The target is an IMS import disulfide relay-system CHCH-CHCH-like Cx9C domain-containing protein from Phaffomycetaceae.

Target sequence: MSEILDQLLMEDIAKYCPQPFVQYHQCISQNHENPMNCLEKQQQLASCIKKDVPAFQKIMVQCNDIMIKYQTCLQSNLEKQSVCLPLLKDIRECASGCVDMHTTSMNELK

Starting nanobody, numbered sequentially along the chain: QVKLQQSGGGLVQPGGSLRLSCAASESIINFYLMGWYRQAPGNQRELVATIVGSGYPLYADSVKGRFTISRDNAKNTVYLQMNNLEPGDTAVYYCNLGRKGVFSYGEPYWGQGTQVTVSS

In silico complex, binder last:
Amino acid sequence: MSEILDQLLMEDIAKYCPQPFVQYHQCISQNHENPMNCLEKQQQLASCIKKDVPAFQKIMVQCNDIMIKYQTCLQSNLEKQSVCLPLLKDIRECASGCVDMHTTSMNELK
Amino acid sequence: QVKLQQSGGGLVQPGGSLRLSCAASESIINFYLMGWYRQAPGNQRELVATIVGSGYPLYADSVKGRFTISRDNAKNTVYLQMNNLEPGDTAVYYCNLGRKGVFSYGEPYWGQGTQVTVSS
Repeated sequence: MSEILDQLLMEDIAKYCPQPFVQYHQCISQNHENPMNCLEKQQQLASCIKKDVPAFQKIMVQCNDIMIKYQTCLQSNLEKQSVCLPLLKDIRECASGCVDMHTTSMNELK
Repeated sequence: QVKLQQSGGGLVQPGGSLRLSCAASESIINFYLMGWYRQAPGNQRELVATIVGSGYPLYADSVKGRFTISRDNAKNTVYLQMNNLEPGDTAVYYCNLGRKGVFSYGEPYWGQGTQVTVSS
């Protein structure tokens, strides 16, 4: 799920939260061996995402039920979590519908 | 294992221009963080410019309006055009490609470094 959110939201996060985005990634580049040193920067970025990234807010509202089903499926199938992959696909489809196509060139789908 | 080969750089007068290149050994279309960092002696490595996702650029405040980051997916190369260079831009410049995101971690790849010296 985390990789889906990164693929879909990273450009919007950089657009709407440029300063916390840069500060977090600069901290991580300096603290690669101990990313816990960047928790404050991570929290500042997370606050900006929740407040100012419309696509994130839309995903959290519109895809919440599917994400809960996926988490429940994982907990119920600890020995074979692959049975939950159809729900992960449903999350990707729901979340993709919440993200606008960007007008700048250079999209991995293009 | 992705290898990054940097080129460009060197000695330049204040107000001059340089173009840095970073060629990857494989396709860069699957990396959503591509950028340039710099490190002067005695300082921590700092982010200079990054391209995020489909090509959205971000710049450190100190280089806005002077530096331009770009990429050429056909050549698997990321560029940094540096204009109106100042002595404070003197540093070793490193390119970085990674899948490291906001919600997940991935090991980044670093280039070997390119010295840029701005001196009269």

All structures and binding outcomes here are computed, not measured.

The first candidate is L58Q/F103H. The binder's L58, in CDR2, rests on target A14, P18, F21 and V22, while F103, in CDR3, lies against target S2, L5, D6, L9, I13 and F56. The candidate is a poorer predicted binder than the starting design and has no reliable docked pose. Both mutations bring polar groups to largely hydrophobic patches, a plausible cost at either site.

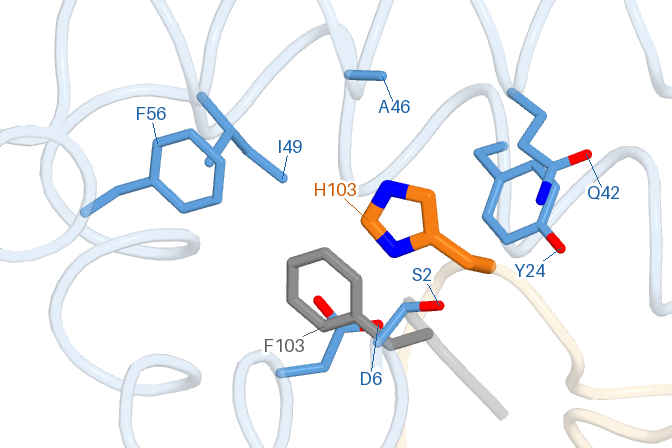
F103H near target D6, I49 and F56, with the old side chain gray, the new one orange and target residues blue. Here and below, any dashes link polar atoms that lie close in one sampled model; the text follows the consensus of the predictions, so the two can differ.

V52R/L58A changes two CDR2 residues that share target A14 and F21, with V52 also touching target M10. This pair underperforms in silico, and the model cannot place it with confidence. Arginine may be too long and charged for the valine's site, or alanine too small to cover the leucine's.

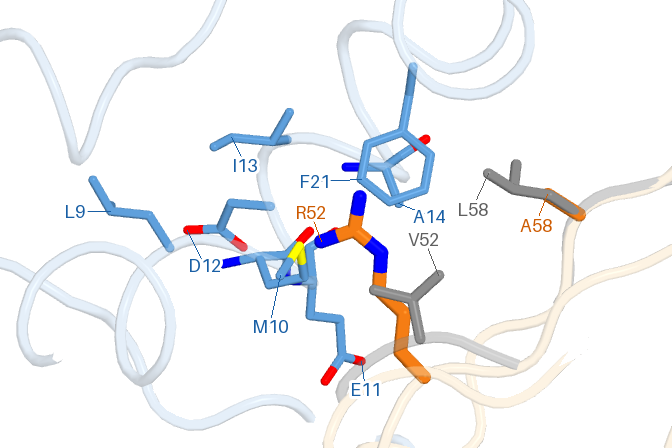
V52R/L58A laid onto the parent's pose, near target M10, A14 and F21.

In G53Y/P108L, the CDR2 glycine only grazes target E11, and the CDR3 proline makes no lasting contact. The result is a far better predicted binder and becomes the parent sequence. Y53 packs against target Q7, M106 and L109, while L108 just brushes target I28. Nearby, the binder's S54 loses its backbone hydrogen bond to target E11. A ring filling vacant space is an attractive explanation for the gain, though the leucine may contribute.

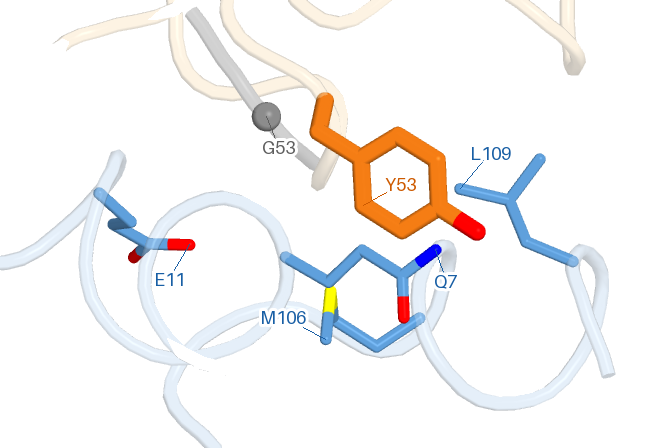
G53Y with target Q7, E11, M106 and L109.

Y56H/F103S alters two aromatic residues. Y56, in CDR2, lies along target E11, A14 and K15, and F103 occupies its hydrophobic patch while its backbone hydrogen bonds to target S2 and D6. By the model, the candidate is far less likely to bind, and no dependable pose emerges. Serine would leave most of the phenylalanine's space empty, although the smaller ring at 56 could also matter.

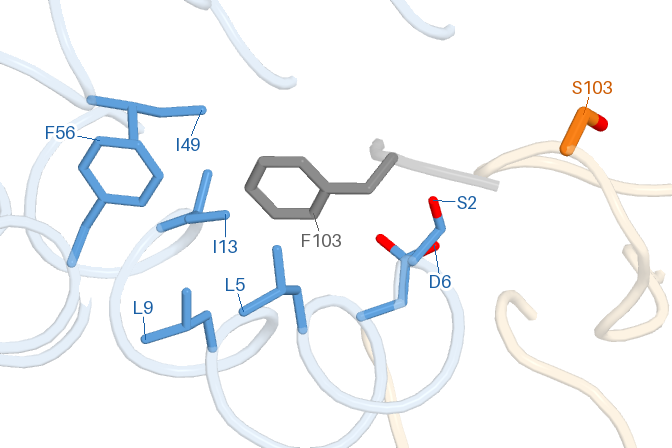
F103S laid onto the parent's pose, near target L5, L9, I13 and F56.

Next comes L33I/L58V. L33, in CDR1, touches target F21 and H25, and L58 now contacts target A14 and F21. The score is about level, so the parent sequence stays. I33 keeps both partners and adds target M10, while V58 retains only target F21. These sites seem to tolerate modest reshaping if they stay hydrophobic.

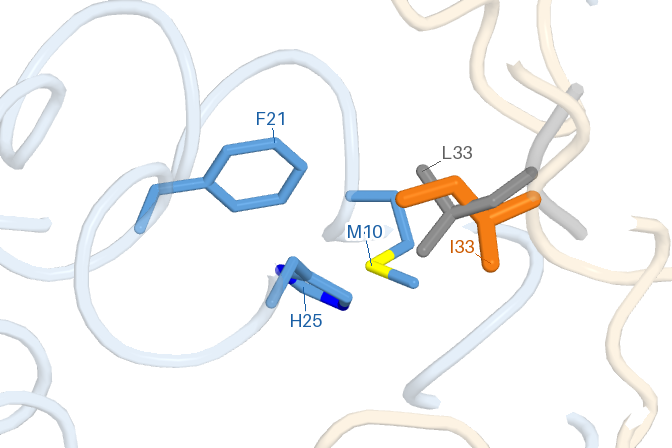
L33I with target M10, F21 and H25.

G101D/F103L falls within CDR3, where G101 skims target D6 and M10 and F103 packs against target L5, L9, I13 and F56. The candidate is far inferior by the score, with no trustworthy pose. Aspartate could be repelled by target D6 or restrict a turn that needs glycine, and leucine may not fill the space of a ring.

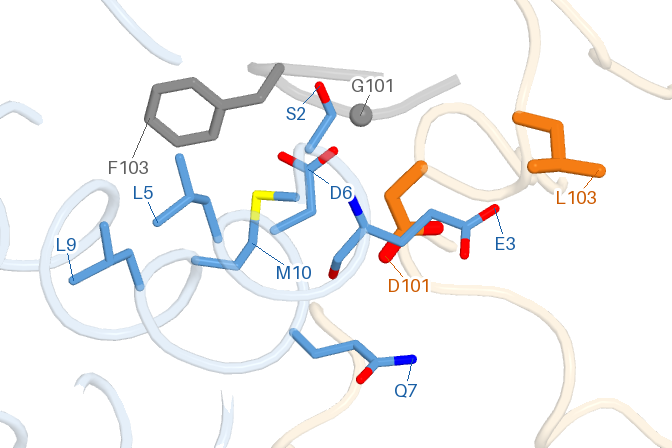
G101D/F103L laid onto the parent's pose, near target L5, D6, L9 and M10.

Y32L/V52E replaces a CDR1 tyrosine lying on target E3, D6 and Q7 and a valine lying on target M10, E11 and F21. It underperforms badly in silico, and its docking is uncertain. Glutamate would put a negative charge beside target E11 and against nonpolar side chains. As with arginine earlier, charge at 52 looks unwelcome, but the loss of the ring at 32 may share the blame.

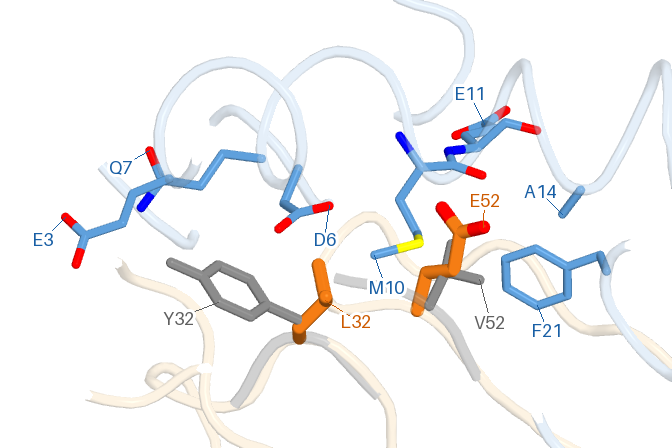
Y32L/V52E laid onto the parent's pose, near target D6, M10, E11 and F21.

I29F/Y53G enlarges a CDR1 residue that touches target L109 and removes the tyrosine that meets target Q7, M106 and L109. This is a much poorer predicted binder, for which the model settles on no pose. Glycine gives up the ring's packing, and phenylalanine may crowd CDR1.

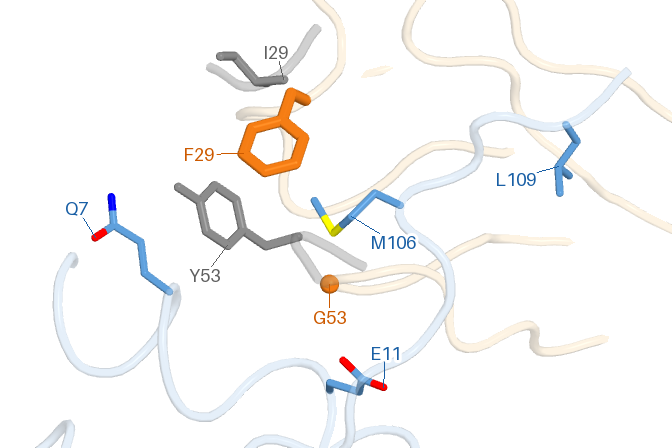
I29F/Y53G near target Q7, M106 and L109.

Y53S/V102M changes the same tyrosine along with V102 in CDR3, which nestles among target M10, I13, F21 and L45 and makes a backbone hydrogen bond to target D6. The model rates it far less likely to bind. S53 scarcely reaches target Q7. M102 keeps the hydrogen bond, I13 and L45 but loses M10 and F21, and the binder's Y32 loses its hold on target E3, D6 and Q7. Thinner packing across all three loops probably accounts for the drop.

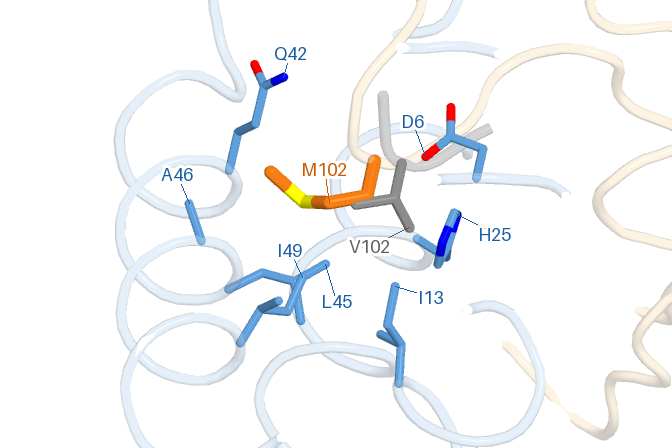
V102M with target D6, I13 and L45.

K100R/Y105D concerns two CDR3 residues: K100 leans on target I28, and Y105 has no persistent partner. The candidate outperforms the parent sequence in silico and takes its place. R100 keeps the contact with I28 and adds a hydrogen bond to target Y24, while D105 stays free of the target. The binder's Y32 loses target E3 and Q7. Arginine's longer reach and extra hydrogen bond donors may explain the improvement, though an indirect effect of the aspartate cannot be excluded.

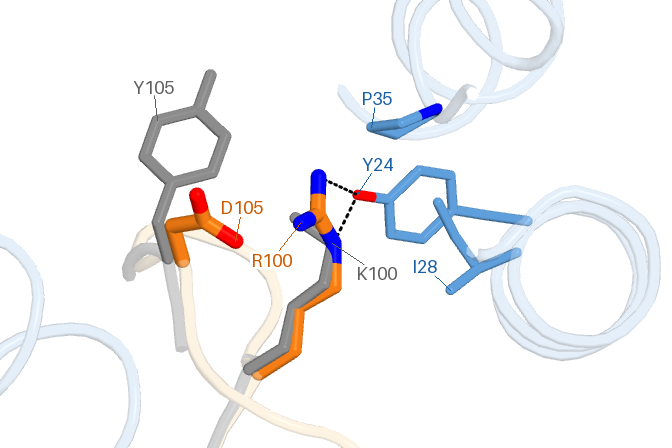
K100R/Y105D with target Y24, I28 and P35.

Y32W/R100S swaps the tyrosine, now on target D6 and M10, and the arginine that engages target Y24 and I28. By the score it is greatly inferior, and no convincing complex forms. Serine is too short to be expected to reach either partner, and tryptophan may be too bulky at 32.

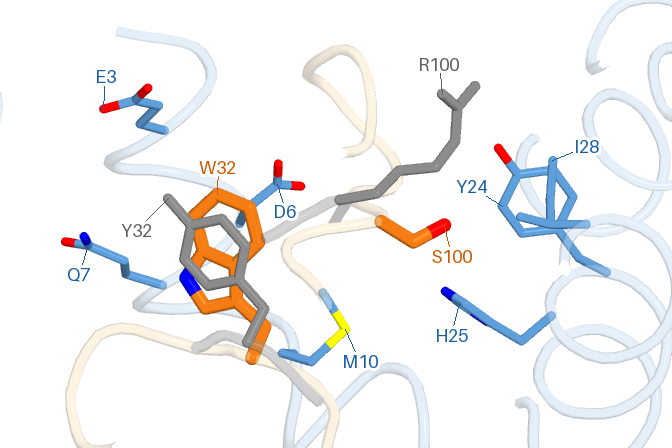
Y32W/R100S near target D6, M10, Y24 and I28.

Y53A/Y56R removes both CDR2 tyrosines, the first now touching target Q7 and the second target E11, A14 and K15. A far poorer predicted binder results. A53 makes no steady contact. R56 keeps all three neighbors and forms a salt bridge with target E11, but also sits near the positive charge of target K15. A new salt bridge need not pay off when it comes with a likely repulsion and the loss of two rings.

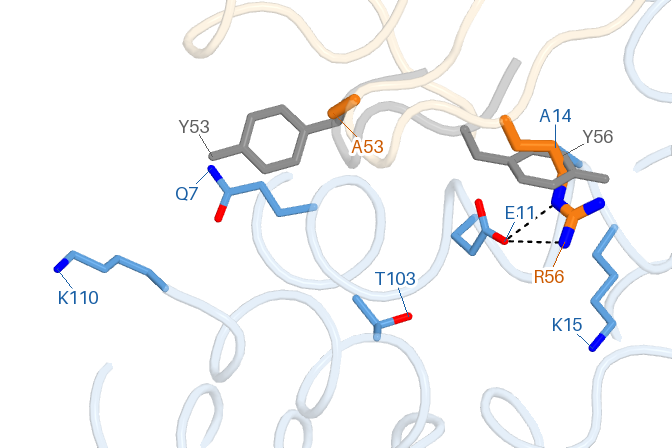
Y53A/Y56R with target Q7, E11, A14 and K15.

M34K/P57I changes one residue in CDR1 and one in CDR2, neither in regular contact with the target. The candidate is superior by the score and is the new parent sequence. The new side chains make no regular contact either. Elsewhere, the binder's framework R71 gains a salt bridge with target E108 and its L47 gains target Q26, while its L58 loses target F21. The loops may have shifted slightly, but the contacts do not show how either mutation helps.

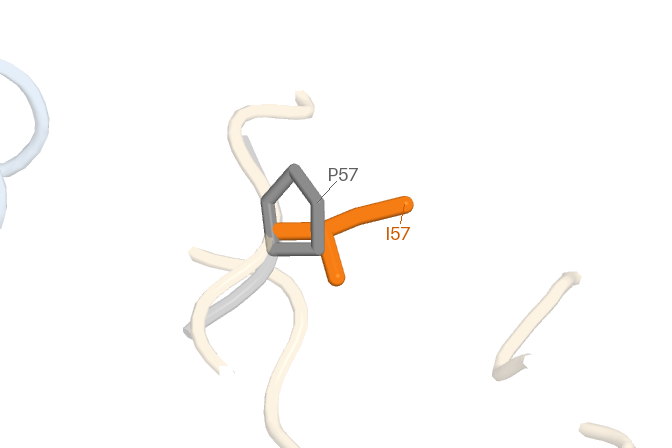
P57I, with no target residue close enough to be drawn.

In N30D/Y32F, both in CDR1, N30 has no stable partner and Y32 lies on target D6 and M10. The candidate is about as likely to bind, by the model, and is not kept. D30 remains unengaged, and F32 keeps both contacts and adds target E3. The binder's V52 loses target F21, and the salt bridge to target E108 disappears. Neither that bridge nor the tyrosine hydroxyl appears essential.

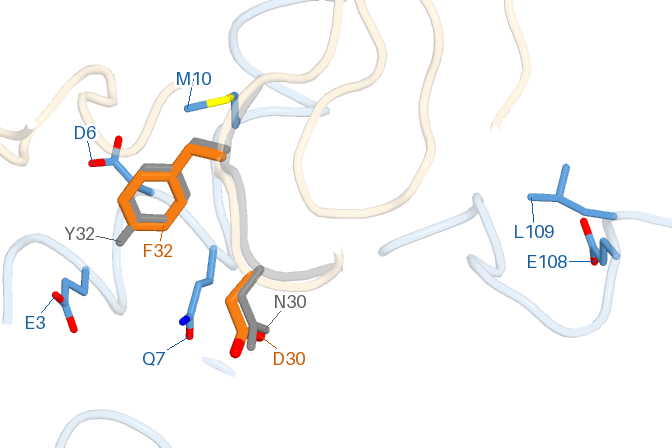
N30D/Y32F with target E3, D6, M10 and E108.

I29L/V102D pairs a residue that now only grazes target E108 with the valine set among target I13, F21 and L45. It underperforms by a wide margin in silico and cannot be docked reliably. Aspartate is the likelier cause, since burying a charge among those side chains, close to target D6, should be costly.

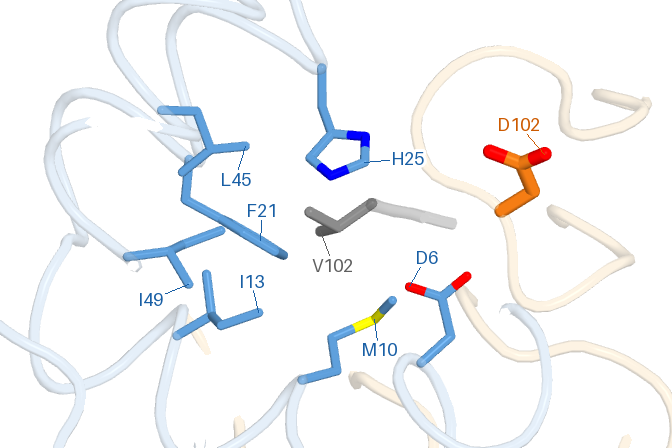
V102D laid onto the parent's pose, near target D6, I13, F21 and L45.

R100E/L108F changes the arginine on target Y24 and I28 and the CDR3 leucine, which now packs against target H32. The candidate is much less likely to bind, by the model, and its pose is unresolved. Glutamate reverses the charge and lacks arginine's reach, while phenylalanine may fit poorly beside the histidine.

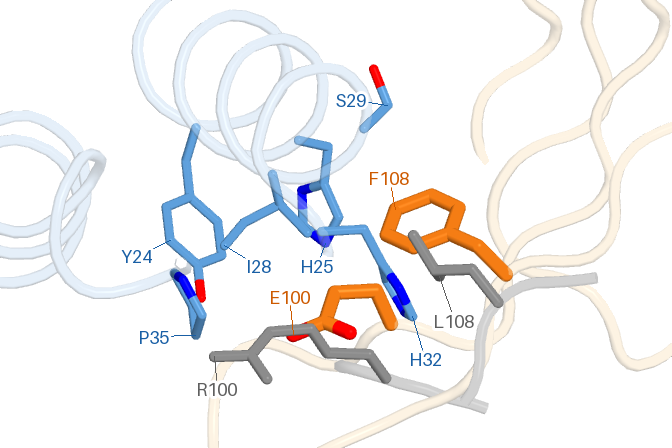
R100E/L108F near target Y24, I28 and H32.

With L58K/S104N, the outgoing leucine covers target A14, P18 and V22, and the CDR3 serine hydrogen bonds to target D6 through both backbone and side chain. The pair is far inferior by the score and yields no credible pose. Lysine brings charge to a nonpolar patch, and asparagine may upset the geometry of the serine's bonds.

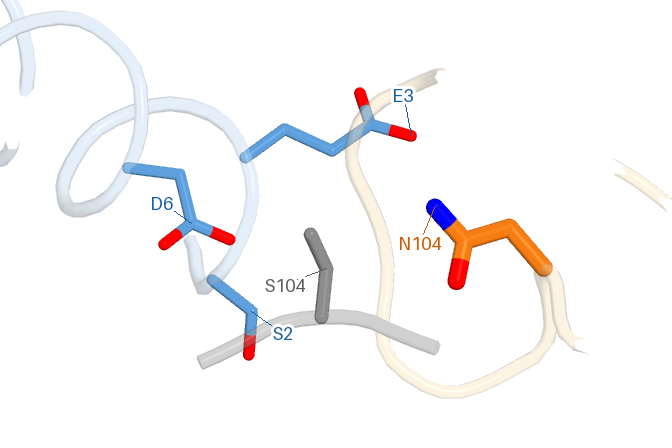
S104N laid onto the parent's pose, near target S2, E3 and D6.

Y53G/L108P restores two starting residues, replacing side chains that touch target Q7 and H32, respectively. It is a far poorer predicted binder. G53 just skims target E11, P108 makes no lasting contact, and the binder's R71 loses its salt bridge. Although the binder's Y32, V52 and L58 each regain a contact, the pair adopted earlier evidently still matters. The result does not separate their contributions.

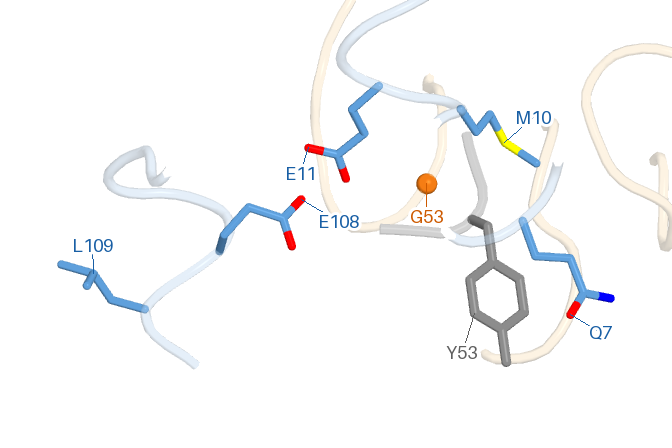
Y53G with target Q7, M10 and E11.

R100K/F103L shortens the residue bonded to target Y24 and replaces the ring on target L5, L9, I13 and F56. In silico it underperforms severely, without a dependable pose. Earlier designs docked well with lysine at 100, so suspicion falls mainly on the leucine, which also appeared in another undockable candidate.

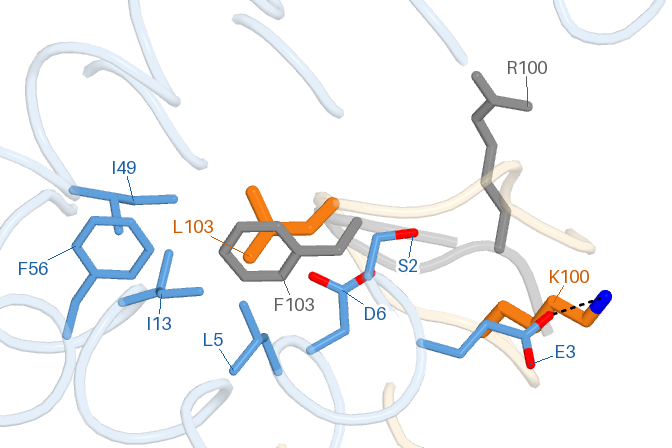
R100K/F103L near target L5, D6, I13 and F56.

The best design overall carries M34K, G53Y, P57I, K100R, Y105D and P108L. It is a far better predicted binder than the starting nanobody, and its interface is modelled with confidence.

Final sequence: QVKLQQSGGGLVQPGGSLRLSCAASESIINFYLKGWYRQAPGNQRELVATIVYSGYILYADSVKGRFTISRDNAKNTVYLQMNNLEPGDTAVYYCNLGRRGVFSDGELYWGQGTQVTVSS

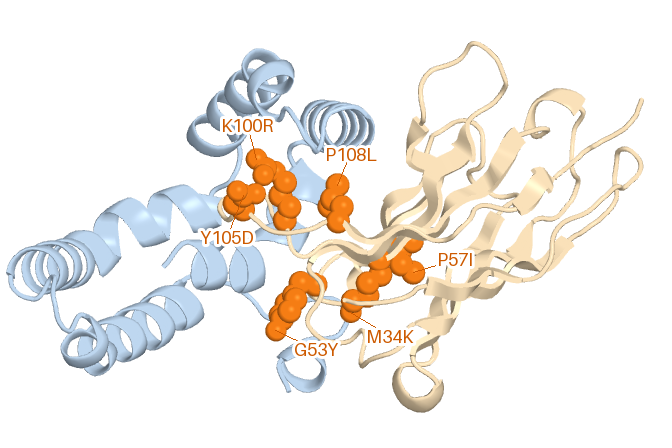
The final complex, with the target pale blue, the binder pale orange and side chains that differ from the start as orange spheres.

The predictions favor a binder that covers the target's hydrophobic helical surface and hydrogen bonds to its edges, though paired mutations make each single preference an inference. In CDR3, that means phenylalanine at 103 against target L5, L9, I13 and F56, a compact nonpolar residue at 102 against target I13, F21 and L45, and serine at 104 joining the loop's backbone in bonding to target D6. Arginine at 100 suits target Y24 and I28, and leucine at 108 suits target H32.

In the other loops, the model favors tyrosines at 53 and 56, facing target Q7 and the E11, A14 and K15 patch, tyrosine or phenylalanine at 32, and aliphatic residues at 33, 52 and 58 around target M10, A14, F21 and V22. The predictions argue against charge at 52, 58 or 102, acidic residues at 100 or 101, and smaller side chains in place of the rings at 53, 56 and 103.